A binder for this site on a 2'-5' RNA ligase family protein from a Sphingomonas bacterium faced mixed chemistry: a polar region rich in arginine and histidine, hydrophobic side chains on strands, and loops offering backbone hydrogen bonds. All structures and effects on binding reported here came from computation, not experiment.

Target sequence: MKNIVRVGGFVMERTILCHRLFWALVLRKPIDAQIINFTEEVAPGFPHMRKDRLHVTMGLIPDFPEDPVAPAAKVRGISDEITADPFEMIVDRLSGNGGTLALRPSRRIEGLFALRGQIVDVARRAGVALRQSFNPHITLAYRDGVPFTRTIEGFGWWVDELVLIHSLVGLTEHRILGRWPLRGRDDPQLSLF

Starting 63-residue helical minibinder: MTRKELKRLVAETIAQGSDAFEEIAEGLSEDDAETFLEFLEIMSLLYPDGDDDEEAAEFLNSD

Predicted starting complex, target first:
């Protein structure tokens, strides 16, 4: 990764501005490529999100000024307690707010909100702060323009994994710190069999 | 380049990740490069790995 570039007499150097930890749903083939192709079709000529940066944020922890080694270990540990079921994610609304272009669900997805509820619960029990807002979406592009929203045919896929991401803010780099399959709830009645 | 054009290049850098930075930066004049880096730092803090932010939208659309 190149973080220093000379332009004539000016040396441009990127640095880590802060560190961010968040839980996310990441997209995989073929849905990731389908969404990128759609973005190129609906926003030709605009810079779009790179395929491997597509995600749905599930829980955002307030920024850290330094490398969050101990907080990350704690967050990885509490993520083992998540027992949410896998679910179908459907994004069928295209919206722009004048700064982004995004795909969103038009209807409540029960599995998505159940997973969000578990994330809030494990974070609360461990004293891990979370930003309270939850507006599930996939950012497609950072795009200026007039705000809009419209219904589209959309995209659906099976969500069966939660990841924890460490973002190096300023370097535009994501590092996956852990992956948890969504296996379903422990059921004491079922465990007897 | 205009400030809006530079903000769009910064948006491309953020959206594409670290791989795009060198190519975009090398195409800039010295004056534009200084402004680009300033905007990159501002937008990196504003543009989310999380929820959309009206502050980021206002910055992208302003001069």
């Amino acid at each position: 990764m190149k973080n220093i570039v000379r332009v004539g007499g000016f040396v441009m150097e990127r640095t880590i501005l802060c560190h961010r930890l968040f839980w996310a749903l990441v997209l995989r083939k073929p849905i990731d490529a389908q969404i990128i192709n759609f973005t190129e079709e609906v926003a030709p000529g605009f810079p779009h999100m790179r395929k491997d940066r597509l995600h749905v944020t599930m829980g955002l922890i307030p920024d850290f000024p330094e490398d969050p080694v101990a907080p990350a270990a704690k967050v990885r540990g509490i993520s083992d307690e998540i027992t949410a079921d896998p679910f179908e994610m459907i994004v069928d609304r295209l919206s722009g707010n004048g700064g982004t272009l995004a795909l969103r669900p038009s209807r409540r997805i029960e599995g998505l909100f159940a997973l969000r509820g578990q994330i809030v619960d494990v974070a609360r029990r461990a004293g891990v702060a979370l930003r309270q807002s939850f507006n599930p979406h996939i950012t497609l592009a950072y795009r200026d323009g007039v705000p809009f929203t419209r219904t589209i045919e959309g995209f659906g896929w099976w969500v069966d994994e939660l990841v924890l991401i460490h973002s190096l803010v300023g370097l535009t780099e994501h590092r996956i710190l852990g992956r948890w399959p969504l296996r379903g709830r422990d059921d004491p009645q079922l465990s007897l069999f | 380049m205009t400030r809006k054009e530079l903000k769009r290049l910064v948006a491309e850098t953020i959206a594409q990740g670290s791989d795009a930075f060198e190519e975009i930066a090398e195409g800039l004049s010295e004056d534009d490069a200084e402004t680009f880096l300033e905007f990159l730092e501002i937008m990196s803090l504003l543009y989310p790995d999380g929820d959309d932010d009206e502050e980021a939208a206002e910055f992208l659309n302003s001069d």

Mutations were made in the binder, and each step began from the running best.

## Step 1: A15G and F21Y

A15 in helix 1 touched target M49 and Y142, and F21 in helix 2 lay against target N3, V5, M12 and R14. The pair was predicted to be strongly affinity-reducing. No reliable pose emerged; glycine may have loosened the helix, or the tyrosine hydroxyl may have suited a partly hydrophobic patch poorly.

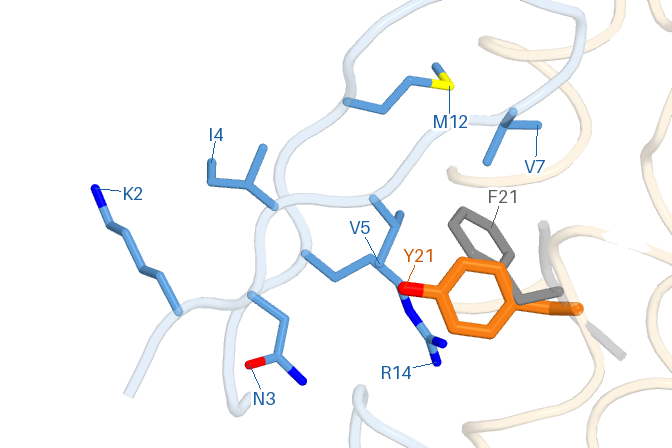
F21Y near target V5, M12 and R14, with the old side chain gray, the new orange and target residues blue. The close-ups each come from a single predicted structure, whose polar contacts are dashed; the text counts only contacts that most of the models share.

## Step 2: L28E and Y47M

In the binder's loops, L28 grazed target V7, while Y47 contacted target G99, T100 and Y142. Predicted binding suffered greatly. The binder could not be placed with confidence, leaving the cause unresolved.

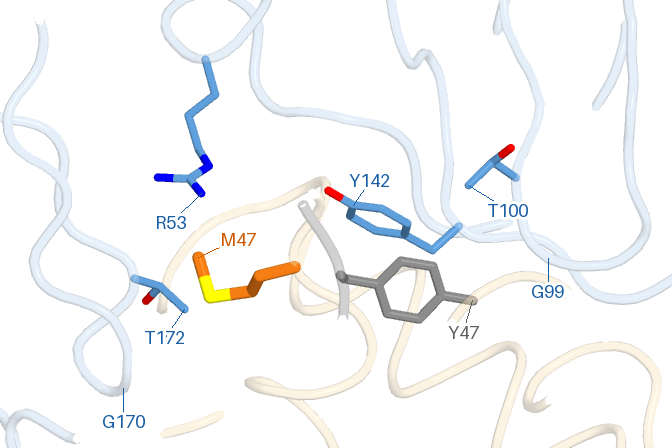
Y47M, overlaid on the earlier pose, near target G99, T100 and Y142.

## Step 3: D52E and A57F

Loop residue D52 bonded to target T100 and R104, and A57 in helix 4 rested on target G98. The modelled variant came out far behind the running best. It had no dependable pose, possibly because the larger side chains lacked room.

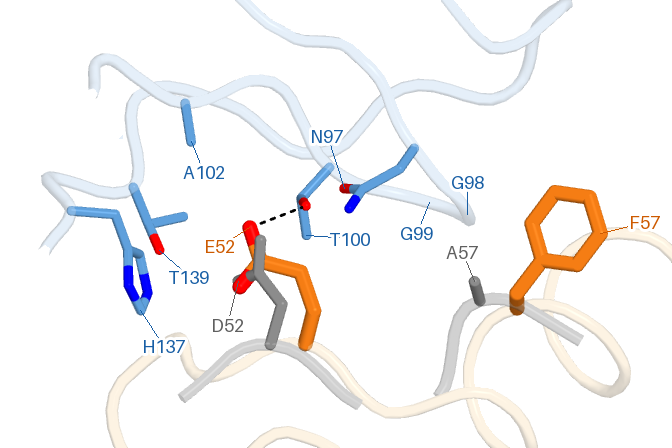
D52E and A57F near target G98, G99 and T100.

## Step 4: L37Q and L45I

These helix 3 leucines touched target M12 and L17, respectively. The variant was predicted to bind less strongly than the running best. Both contacts survived and hydrogen bonds formed to target E13 and R20, but the pose shifted and contacts with target T172 were lost, perhaps outweighing the gains.

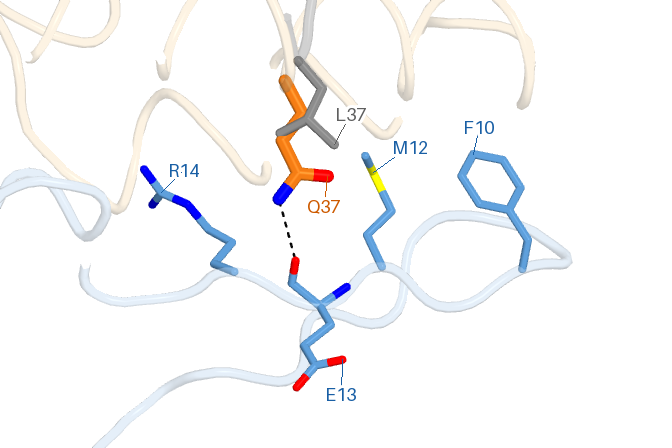
L37Q near target M12 and E13.

## Step 5: R8Y and Y47H

R8 in helix 1 formed a salt bridge with target D144, and Y47 hydrogen-bonded to the backbone of target G99. The pair was computed to be affinity-enhancing and was carried forward. Y8 lay against target P47 and Y142 and bonded to the D144 backbone, while H47 met target L60 and R131. Tyrosine's combination of ring and hydroxyl plausibly helped, though neither mutation was tested alone.

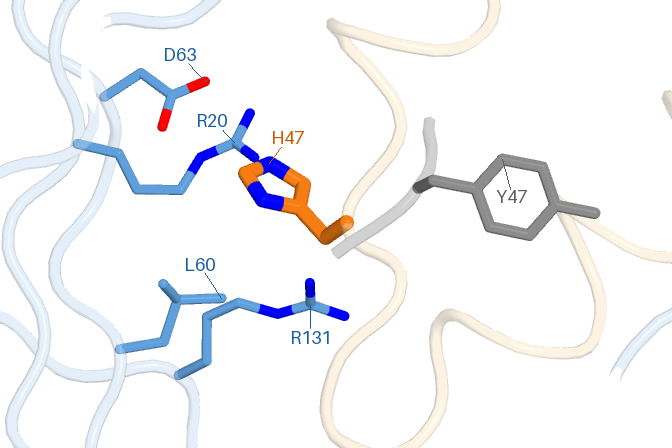
Y47H near target L60 and R131, with the old binder overlaid on the new pose.

## Step 6: E12H and L60A

E12 in helix 1 touched target P47, and binder L60 in helix 4 covered target G99 and Y142. Modelled binding suffered. H12 kept its contact, but A60 had no stable partner, and the shifted pose separated Y8 from target Y142. Alanine was probably too short to fill leucine's place.

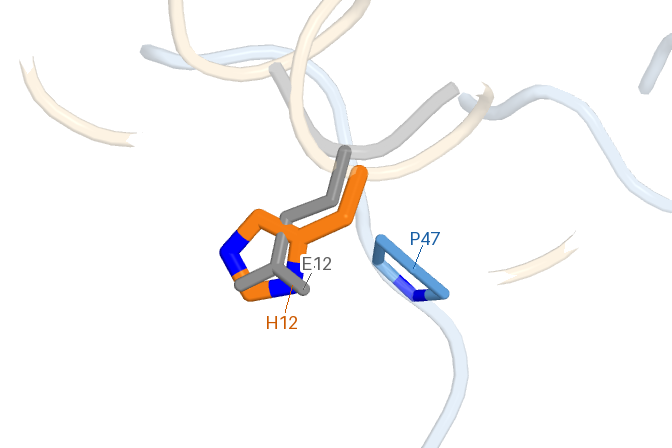
E12H beside target P47.

## Step 7: I14K and E22Q

The backbone of I14 in helix 1 bonded to target R53; E22 in helix 2 touched target V5 and paired with target K2. The prediction put this variant far behind the running best. K14 reached target Y142, and Q22 traded its salt bridge for a bond to the backbone of target R6. The pose shifted and Y8 lost contacts with target Y142 and D144, a possible cause.

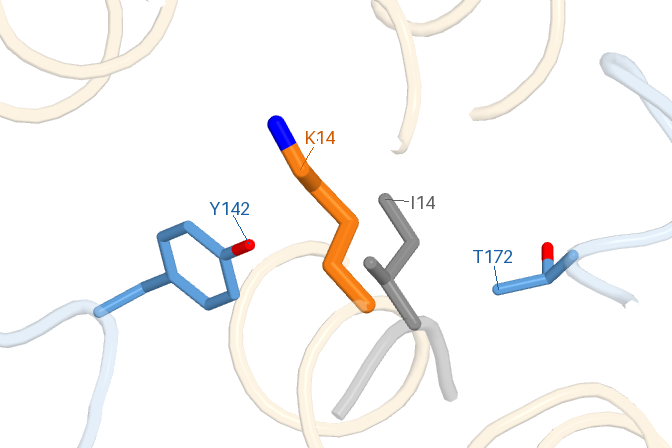
I14K near target Y142 and T172.

## Step 8: Y8K and G50T

Y8 spanned target P47, Y142 and D144, whereas loop residue G50 only brushed target N135 and H137. The variant was expected to bind less strongly than the running best. K8 and T50 made only marginal contacts, suggesting that positive charge could not replace the aromatic packing.

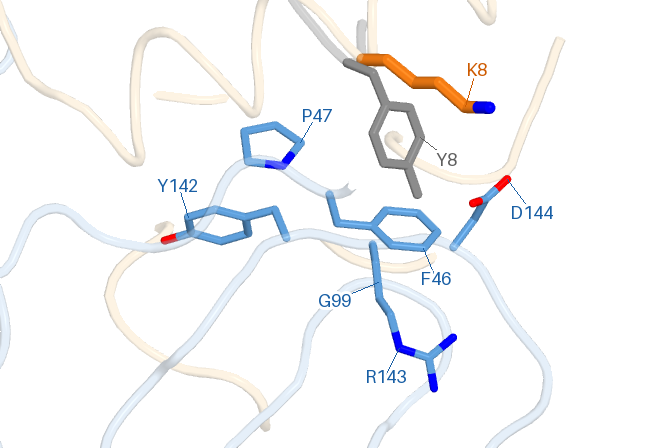
Y8K near target P47, Y142 and D144.

## Step 9: Y8I and Q16E

Y8 lay on target P47 and Y142, and Q16 in helix 1 hydrogen-bonded to the backbone of target H48. The change was predicted to be sharply affinity-reducing. I8 scarcely reached target P47, and E16 lost the bond. Both may have mattered, since isoleucine is shorter than tyrosine and charged glutamate lacks glutamine's hydrogen-bond donor.

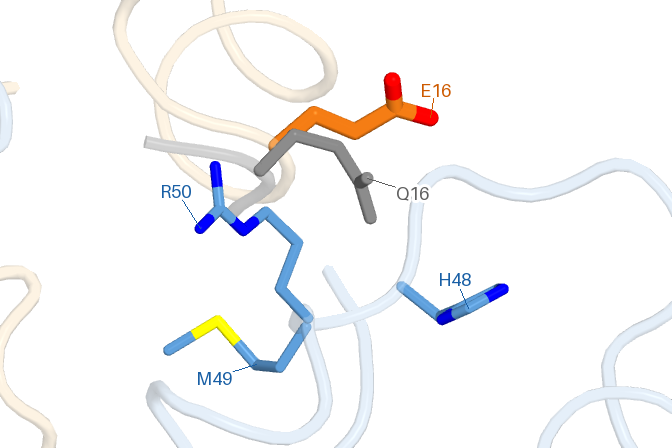
Q16E near target H48, M49 and R50.

## Step 10: S18P and E34R

S18, at the start of helix 2, contacted target M1 and T172; E34 in helix 3 touched target F10. Predicted binding improved, and both mutations were carried forward. P18 nestled against target T172 and E173 and bonded through its backbone to target R14. Binder G17 gained a bond to target T172, and R34 stayed on target F10. Proline may have steadied the turn, although its contribution was not isolated.

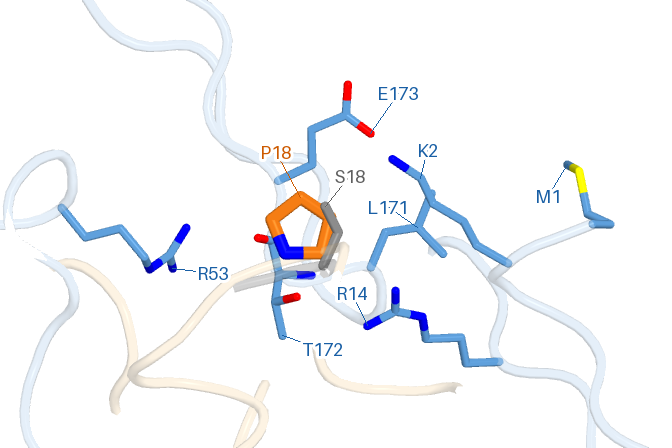
S18P near target R14, T172 and E173.

## Step 11: G17N and P18Q

Both turn residues contacted target T172. The computed variant fell far behind the running best. No reliable pose was found; the turn may have depended on glycine's backbone freedom, proline's rigidity or both.

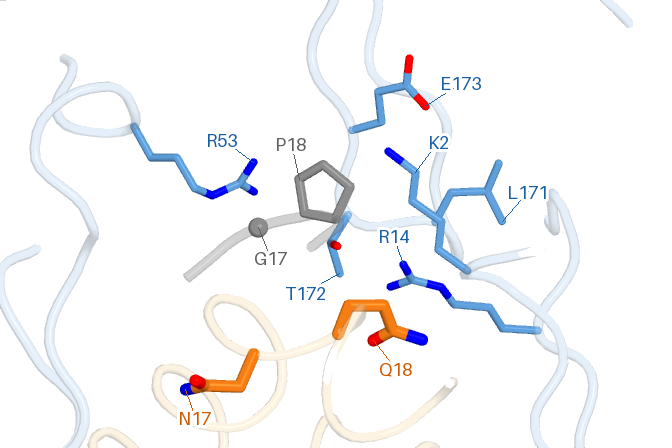
G17N and P18Q, overlaid on the earlier pose, near target R14 and T172.

## Step 12: T13V and D51E

T13 in helix 1 skimmed target R14 and T172, and loop residue D51 skimmed target S133, N135 and H137. The variant was predicted to bind much less strongly than the running best. V13 settled on target T172 and E51 on target T57, but Y8 lost contacts with target Y142 and D144, which may have cost more.

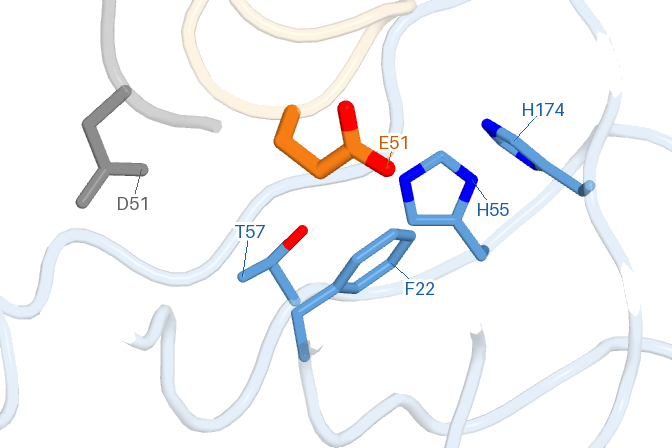
D51E near target H55 and T57, with the old binder overlaid on the new pose.

## Step 13: E22R and D51H

E22 touched target V5, while D51 had only glancing contacts. The pair was modelled as roughly affinity-neutral and was not kept. R22 added target K2, and H51 engaged target T57 and L60, but these extra contacts brought no evident benefit.

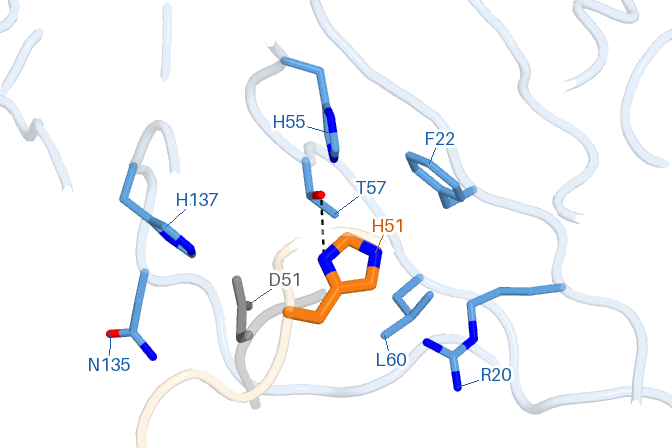
D51H near target T57 and L60.

## Step 14: D51E and A56Y

D51 sat loosely by target N135, and A56 in helix 4 had no stable partner. Computed binding suffered. E51 reached target L60, and Y56 met target Y142 as binder M43 left it, so the new ring may merely have displaced existing packing.

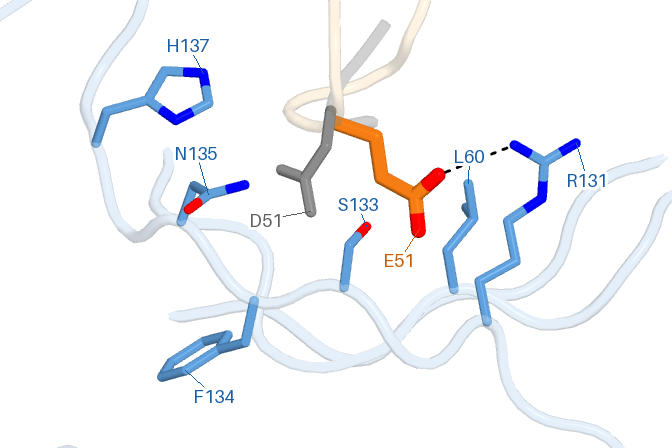
D51E near target L60, R131 and N135.

## Step 15: A11N and E22F

A11 in helix 1 rested on target Y142, and E22 on target V5. The variant was predicted to trail the running best by a wide margin. Both contacts persisted and F22 added target K2, but Y8 lost its hold on target Y142 and D144. The larger asparagine may have nudged helix 1 aside.

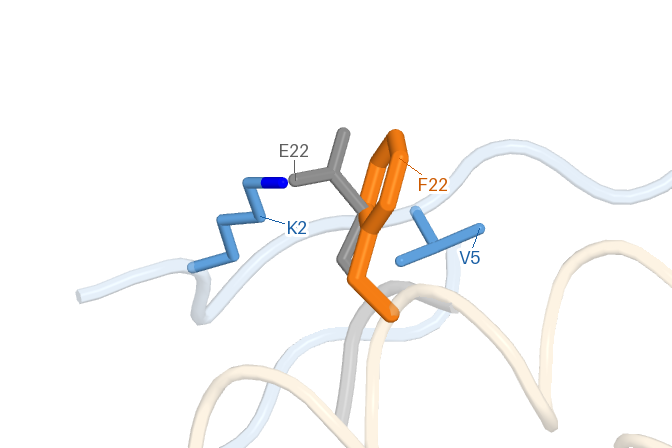
E22F near target K2 and V5.

## Step 16: L37M and D53A

L37 lay along target M12, E13 and R14, while D53 in helix 4 hydrogen-bonded to target T100, H137 and T139. The modelled variant bound less strongly than the running best. M37 added target F10, but A53 lost those hydrogen bonds, the likelier cause.

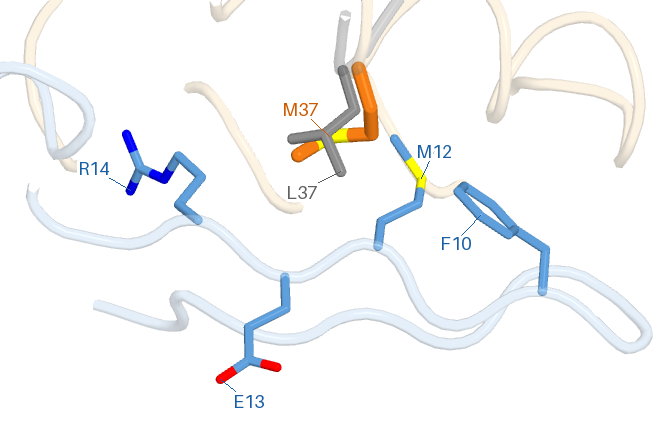
L37M near target F10, M12, E13 and R14.

## Step 17: I14N and A15K

I14 touched target T172, and A15 sat against target H48, M49 and Y142. The pair was computed to be severely affinity-reducing. No trustworthy pose resulted; lysine may have been too bulky, or asparagine too polar.

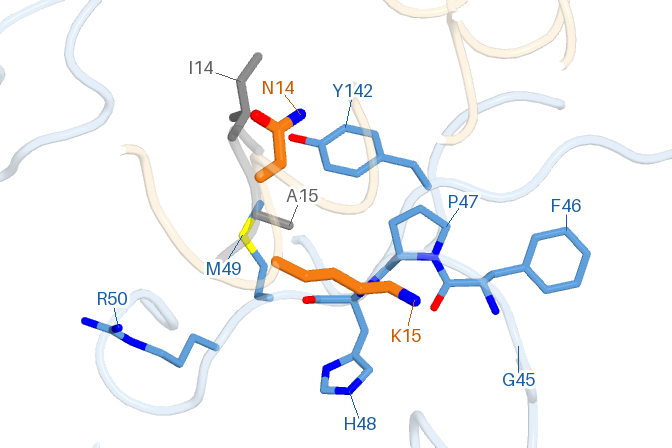
I14N and A15K, overlaid on the earlier pose, near target H48, M49 and Y142.

## Step 18: Q16R and P18S

Q16 bonded to the backbone of target H48, and P18 lay against target T172 and E173. Predicted binding suffered badly. Those contacts disappeared, as did those of Y8 with target Y142 and D144. A backbone bond from S18 to target T172 apparently could not compensate.

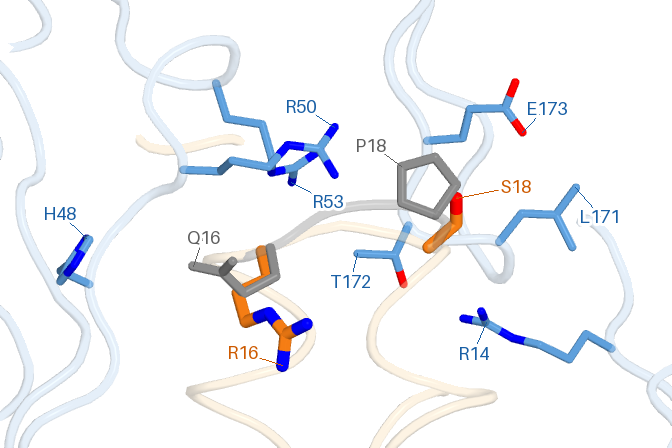
Q16R and P18S near target H48, R50 and T172.

## The overall best

The step 10 design, carrying R8Y, S18P, E34R and Y47H, was best overall and was predicted to bind far better than the starting design.

Final sequence: MTRKELKYLVAETIAQGPDAFEEIAEGLSEDDARTFLEFLEIMSLLHPDGDDDEEAAEFLNSD

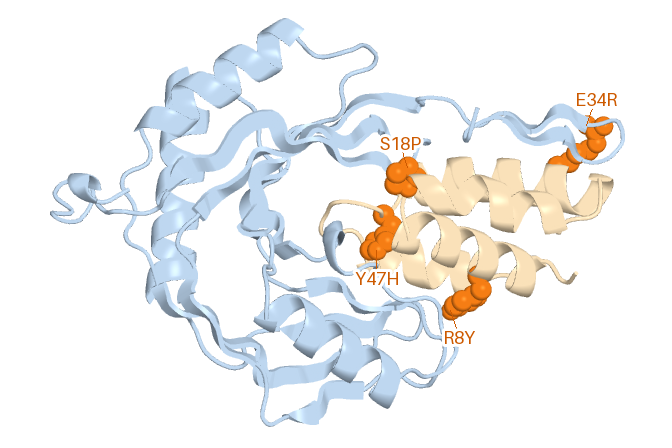
The final complex, with the target pale blue, the binder pale orange and the mutated side chains as orange spheres.

## What the predictions favored

Because mutations came in pairs, preferences at single positions remained inferences. In helix 1, the predictions favored tyrosine at position 8 against target P47, Y142 and D144, small alanines at 11 and 15, a hydrophobic residue at 14, and glutamine at 16 to bond with the target backbone. They favored glycine and proline at 17 and 18, beside target T172.

Elsewhere, the preferred design placed hydrophobic F21 and L37 on target M12, and binder L60 and H47 on target Y142. Aspartates served the polar region, with D49 pairing with target R20, D52 with target R131, and D53 bonding to target T100, H137 and T139. Positions 22 and 51 tolerated arginine and histidine together.

The predictions disfavored variants that removed the ring at position 8, enlarged the closely packed alanines, altered the glycine–proline turn or trimmed binder D53 or L60. New contacts generally did not pay when helix 1 lost its hold around target Y142.